Mutating a nanobody against a bacterial GAF sensor protein

The target, a bacterial GAF sensor protein: MAEDLYIDNGSKEEKYRALLPQIKSLVSGEDDLIANLANVSAALKETFRFFWVGFYLAKGDELVLGPFQGPIACTRIRKGRGVCGTAWERKETLVVPDVDAFPGHIACSSLSRSEIVVPLKREDTVWGVLDIDSERTDSFDETDARFLEEIGFLL

The starting nanobody, numbered sequentially along the chain: QVQLVESGGGLVQAGGSLRLSCAASESTLSKFALGWFRQAPGPEREFVATIDWDDGSTYYRNSVKGRFTISRDNAKNTVYLQMNNMKPEDTAVYYCAALVPRPGGTMILTFYWGQGTQVTVSS

All structures and effects on binding described here come from computer prediction, not from laboratory measurement.

Step 1. For binding to the target, L99P is predicted to be harmful. In the starting design, our first reference, the nanobody's Leu99 sits in CDR3 and rests against the target's Pro97. With proline there, the model cannot place the nanobody reliably. Proline has less reach than leucine and restricts the backbone, so it may both give up the contact and distort the loop. The reference stays.

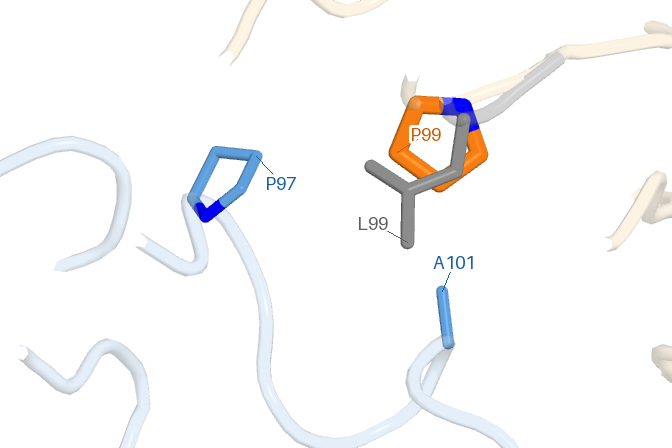
L99P laid onto the reference pose near target Pro97 and Ala101, with the old side chain gray, the new one orange and the target's residues blue. Here and below, any dashes link polar atoms that lie close in one sampled model; the text goes by what most predictions agree on, which may be fewer bonds.

Step 2. With mutant F32H, predicted target binding is diminished. The nanobody's Phe32, in CDR1, lies against the target's Arg90, Phe102 and Pro103, while the histidine version has no dependable binding geometry. Histidine keeps a flat ring, but a smaller and more polar one, which probably makes it a poorer partner for the nonpolar Phe102 and Pro103. The mutation is dropped.

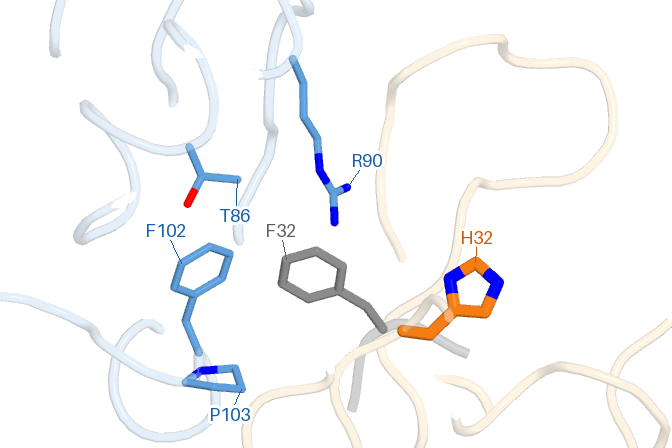
F32H beside the target's Thr86, Arg90, Phe102 and Pro103.

Step 3. What L109W does to binding, according to the model, is weaken it. Leu109 in CDR3 makes a backbone-to-backbone hydrogen bond with the target's Val95, and its side chain touches the target's Phe102. Tryptophan leaves the placement uncertain. Its double ring may be too bulky to fit while the two backbones stay paired. Leucine stays.

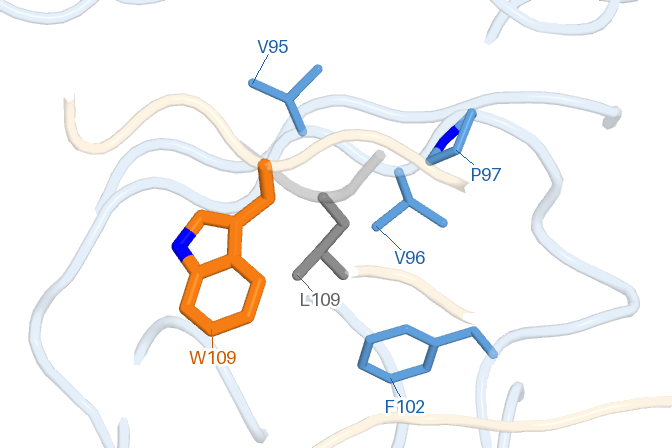
L109W overlaid on the reference pose, with target Val95, Val96, Pro97 and Phe102.

Step 4. For binding to the target, M107L together with F111S is computed to be harmful. Both positions are in CDR3. Met107 touches the target's Arg90 and Leu94 and pairs its backbone with Thr93 and Val95, while Phe111 covers the target's Pro97, Asp98 and Ala101. The double mutant finds no convincing fit. Leucine branches where methionine is slim and flexible, and serine removes a large nonpolar surface, so either could be responsible. Neither is kept.

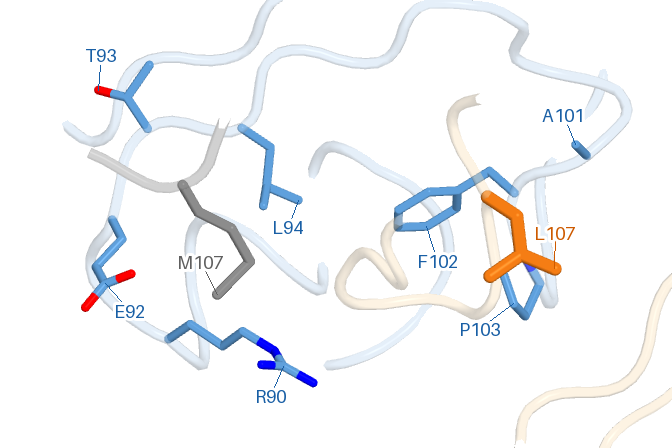
M107L overlaid on the reference pose, with target residues including Arg90, Glu92, Thr93 and Leu94.

Step 5. With mutant K31I, predicted target binding is enhanced. Neither lysine nor isoleucine at this CDR1 position holds a steady contact with the target, so the effect seems indirect. Elsewhere, the nanobody's framework Glu44 gains a salt bridge to the target's Arg113 and Leu99 reaches the target's Ala101, while Phe32 loses touch with Arg90. The nanobody may be seated a little differently, though the contacts don't show why. K31I goes into the new reference.

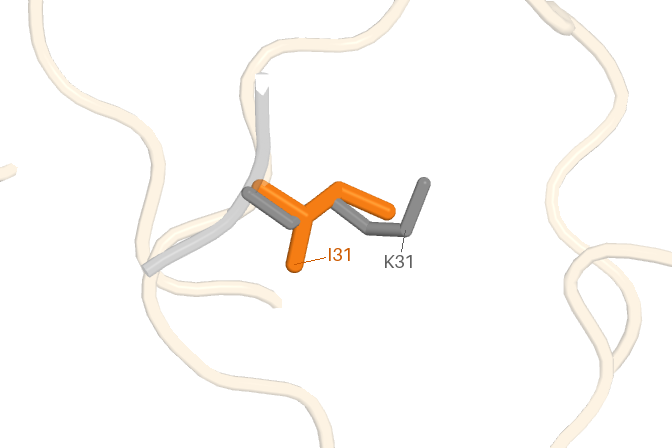
K31I, with no target residue close enough to be drawn.

Step 6. What F32Y does to predicted binding is leave it about as is. Tyrosine meets the target's Phe102 and Pro103 just as phenylalanine does, and the nanobody's Leu109 picks up a contact with the target's Leu94. Taken with histidine in step 2, this suggests that the full-sized benzene ring is what counts, and that a hydroxyl on its edge is tolerated. With no clear gain, the reference keeps Phe32.

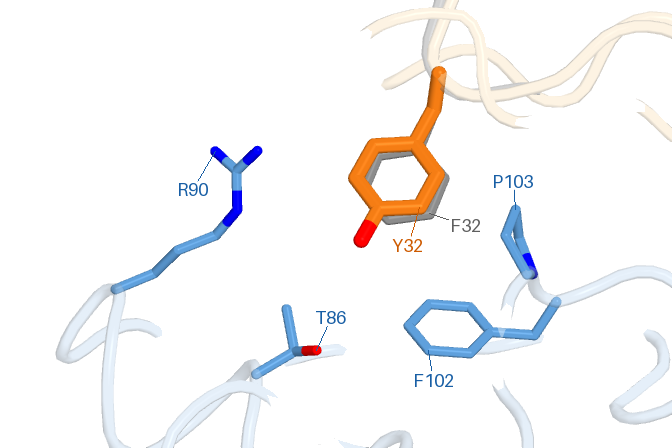
F32Y with the target's Thr86, Arg90, Phe102 and Pro103.

Step 7. For binding to the target, F32D is predicted to be very harmful. The ring that lay against the target's Phe102 and Pro103 becomes a short, charged side chain, and the model no longer settles on a complex. Aspartate likely covers little of that patch and is costly to strip of water. The target's Arg90 is nearby, but its opposite charge evidently offers no rescue. The reference is unchanged.

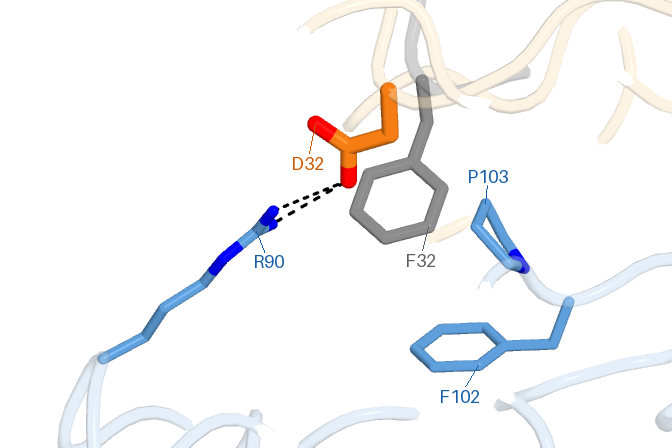
F32D near target Arg90, Phe102 and Pro103.

Step 8. With the double mutant F32A and I108F, modelled target binding is sharply diminished. Alanine takes away the ring facing the target's Phe102 and Pro103, and phenylalanine adds bulk in CDR3, where Ile108 fits against the target's Val95 and Glu142. No trustworthy arrangement emerges. The earlier results at position 32 make the missing ring a reasonable suspect, but I108F is not tested alone and its share is unknown. Both are discarded.

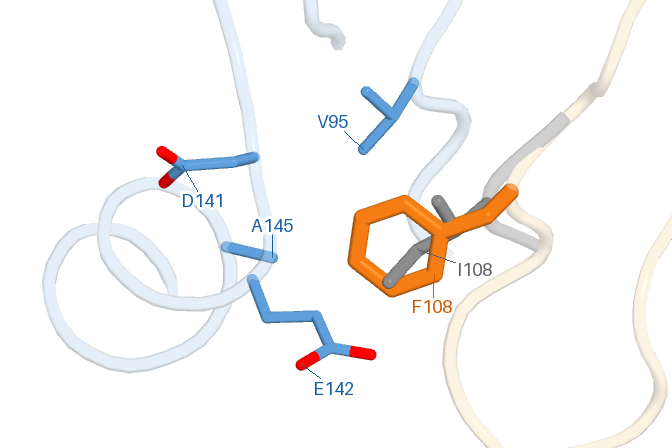
I108F among the target's Val95, Asp141, Glu142 and Ala145.

Step 9. What L109Y does to binding, in the prediction, is weaken it. Tyrosine keeps the backbone bond to the target's Val95 and the contact with Phe102, and it also reaches Leu94 and Val96. The nanobody's Leu99 now touches Phe102, while Met107 lets go of the target's Arg90. Wider contact does not pay off here, possibly because it brings a polar hydroxyl into largely nonpolar surroundings. Leu109 remains in the reference.

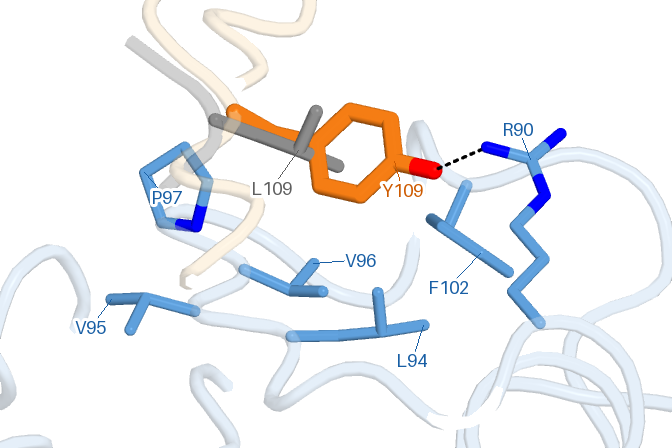
L109Y with target Arg90, Leu94, Val95, Val96, Pro97 and Phe102.

Step 10. For binding to the target, A33M combined with T106V is expected to be very harmful. Ala33 in CDR1 sits against the target's Pro103, and Thr106 in CDR3 touches the target's Thr93 and hydrogen bonds to Glu149. The mutant cannot be positioned with any certainty. Methionine may overfill a space suited to a methyl group, and valine lacks the hydroxyl for that bond, but the two effects cannot be separated here. Neither mutation carries forward.

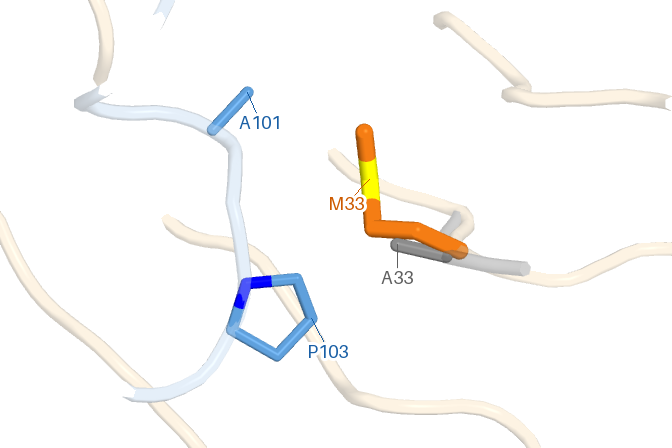
A33M laid onto the reference pose, next to target Ala101 and Pro103.

Step 11. With the double mutant D52F and M107L, predicted target binding is greatly diminished. Asp52 in CDR2 borders the target's Pro103, and Met107 lies against the target's Arg90 and Leu94 while its backbone bonds to Thr93 and Val95. The model gives no reliable complex for the pair. A phenyl ring could crowd Pro103. M107L also appears in step 4, which makes it suspicious, but both times it has a partner that could account for the loss. The reference stands.

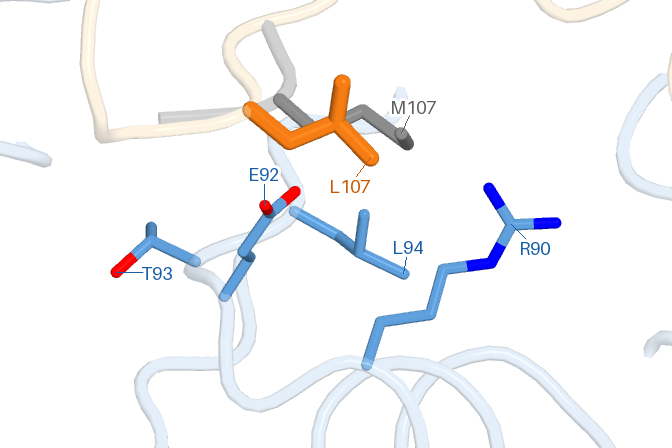
M107L beside the target's Arg90, Glu92, Thr93 and Leu94.

Step 12. What T106Y does to computed binding is leave it roughly as is. Threonine's contact with the target's Thr93 and its hydrogen bond to Glu149 both go. The tyrosine instead lies along a target helix, touching Glu142, Ala145, Arg146 and Glu149. This looks like an even trade, and it suggests that the hydrogen bond is replaceable. The reference retains Thr106.

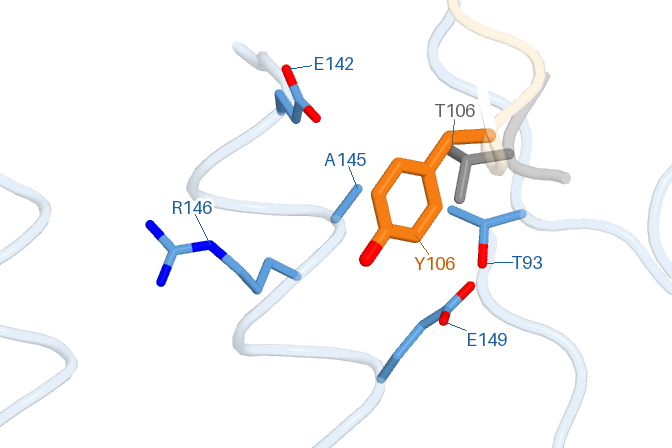
T106Y with target Thr93, Glu142, Ala145, Arg146 and Glu149.

Step 13. For binding to the target, L109F is predicted to be beneficial. Leucine's side chain reaches only the target's Phe102, whereas phenylalanine touches Leu94, Val96, Pro97 and Phe102, with the backbone bond to Val95 intact. The nanobody's Leu99 also shifts from the target's Ala101 to Phe102. A plain phenyl ring seems to fill this hydrophobic site better than leucine, without tryptophan's bulk or tyrosine's hydroxyl. L109F joins K31I in the reference.

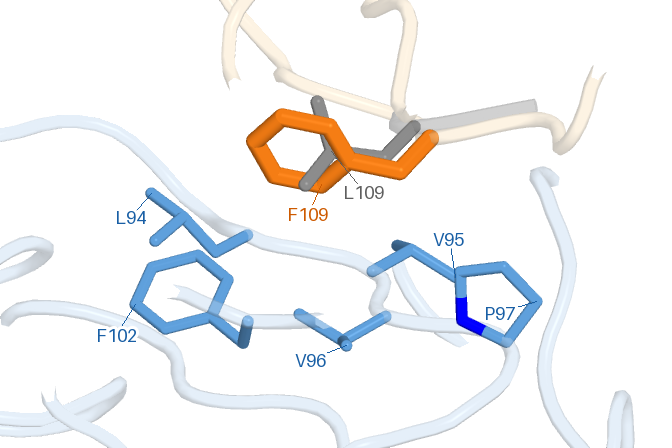
L109F among the target's Leu94, Val95, Val96, Pro97 and Phe102.

Step 14. With the double mutant D54E and F111L, predicted target binding is greatly enhanced. Asp54 in CDR2 has no lasting contact, but the longer glutamate forms a salt bridge with the target's Arg90. Leu111 keeps phenylalanine's contacts with the target's Asp98 and Ala101 and gives up Pro97, while the nanobody's framework Phe37 gains the target's Asp100. The salt bridge is an appealing explanation, though the smaller leucine might also let the surfaces settle together, and neither is tested alone. Both enter the reference.

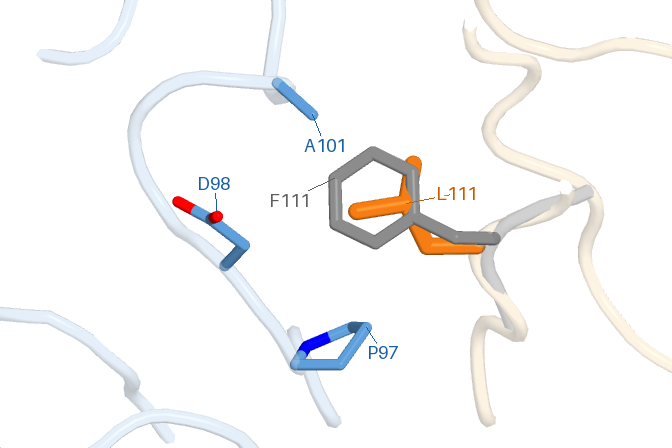
F111L against target Pro97, Asp98 and Ala101.

Step 15. What I31K plus F109I does to binding, as modelled, is weaken it severely. The restored Lys31 still has no steady target contact. Ile109 holds the backbone bond to the target's Val95 and touches Pro97, but loses Leu94, Val96 and Phe102. The nanobody's Leu99 also comes off Pro97, and Leu111 comes off Ala101. Isoleucine probably underfills the site, but this step also undoes the favorable mutation from step 5, so both may contribute. The reference keeps Ile31 and Phe109.

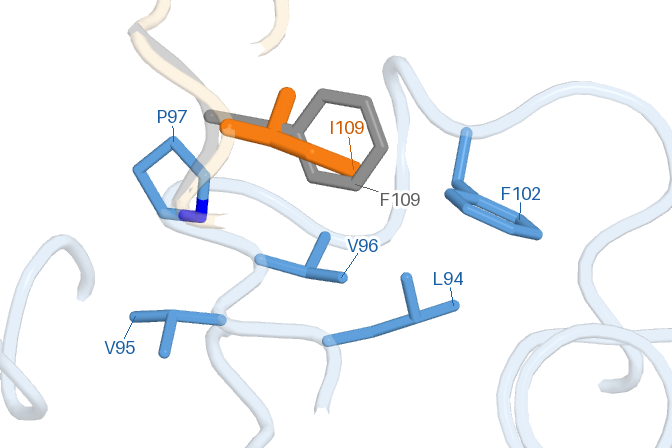
F109I with the target's Leu94, Val95, Val96, Pro97 and Phe102.

Step 16. For binding to the target, F109Y is computed to be very harmful. Tyrosine touches the same target residues as phenylalanine, namely Leu94, Val96, Pro97 and Phe102, and keeps the backbone bond to Val95. The only contact lost is the hydrogen bond from the nanobody's Thr106 to the target's Glu149, which hardly explains so large a drop. As in step 9, the likely trouble is the hydroxyl, which may lack room or a bonding partner. Phe109 stays.

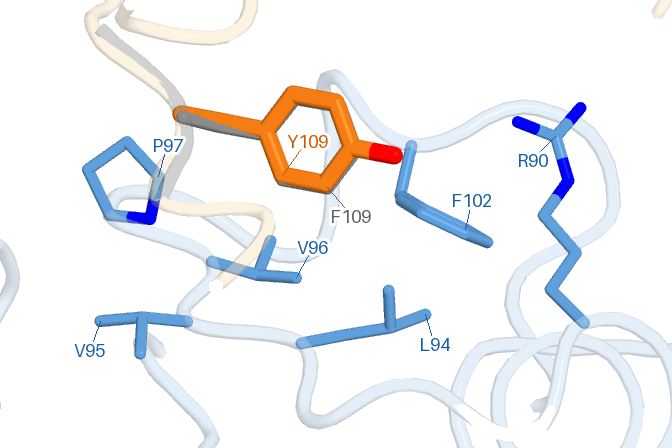
F109Y beside target Arg90, Leu94, Val95, Val96, Pro97 and Phe102.

Step 17. With mutant A33V, predicted target binding is strongly diminished. Valine still touches the target's Pro103, but the nanobody's Thr50 in CDR2 loses its own contact with that proline, and Thr106 loses both Thr93 and the hydrogen bond to Glu149. The extra methyl groups plausibly act as a wedge that shifts the nanobody. That would also fit the result with the larger methionine in step 10. The reference keeps Ala33.

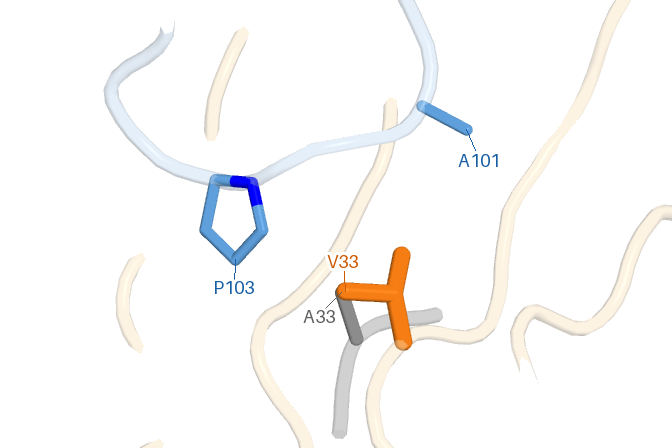
A33V next to the target's Ala101 and Pro103.

Step 18. What Y59F does to predicted binding is leave it essentially as is. Either ring at this CDR2 position rests on the target's Pro103 and Gly104. In the starting design Tyr59 also hydrogen bonds to the Gly104 backbone, but that bond is already absent from the reference, so removing the hydroxyl appears to cost little. Tyr59 is retained.

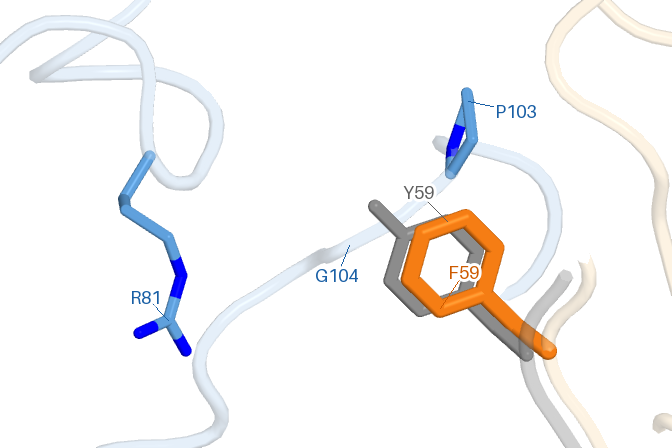
Y59F with target Arg81, Pro103 and Gly104.

The best design overall is the reference from step 14, carrying K31I, D54E, L109F and F111L. It is predicted to bind far better than the starting nanobody, and the model is confident about its interface.

Its sequence: QVQLVESGGGLVQAGGSLRLSCAASESTLSIFALGWFRQAPGPEREFVATIDWEDGSTYYRNSVKGRFTISRDNAKNTVYLQMNNMKPEDTAVYYCAALVPRPGGTMIFTLYWGQGTQVTVSS

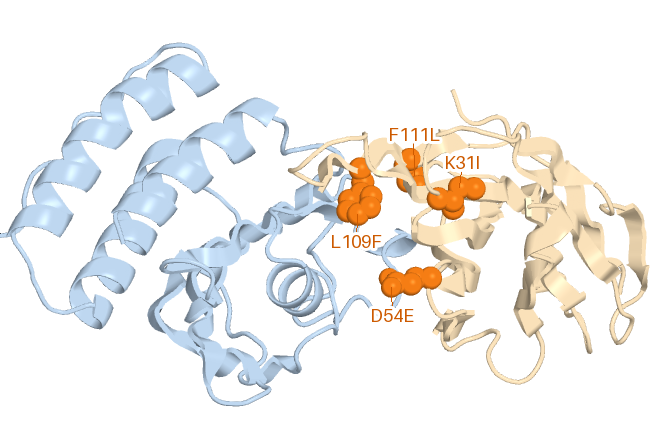
The whole final complex, with the target pale blue, the nanobody pale orange and the side chains that differ from the start as orange spheres.

So what does this target want? The predictions favor a CDR3 that pairs its backbone, at positions 107 and 109, with the target's Thr93 and Val95, and puts phenylalanine at 109 against Leu94, Val96, Pro97 and Phe102. Nonpolar side chains surround that core in the best design: Leu99, Met107, Ile108 and Leu111. Around the target's Phe102, Pro103 and Gly104, the predictions favor phenylalanine or tyrosine at nanobody positions 32 and 59 and a small alanine at 33, with Thr50 and Asp52 alongside. Framework Phe37 and Phe47 cover the target's Asp100, and position 106 accepts threonine or tyrosine.

Charged pairs complete the modelled interface: the nanobody's Glu44, Glu54 and Arg102 meet the target's Arg113, Arg90 and Glu142, respectively. Glu54 is supported only jointly with Leu111, and Ile31 is favored despite making no steady contact.

The predictions argue against proline at 99, histidine or aspartate at 32, added bulk at 33, and tryptophan or tyrosine at 109. F32A, D52F, T106V, M107L, I108F, F109I and F111S deserve caution, though each fares poorly only as part of a pair. Above all, the predictions favor a close match of size and polarity at each site: a tyrosine hydroxyl that is harmless at 32 and dispensable at 59 is costly at 109.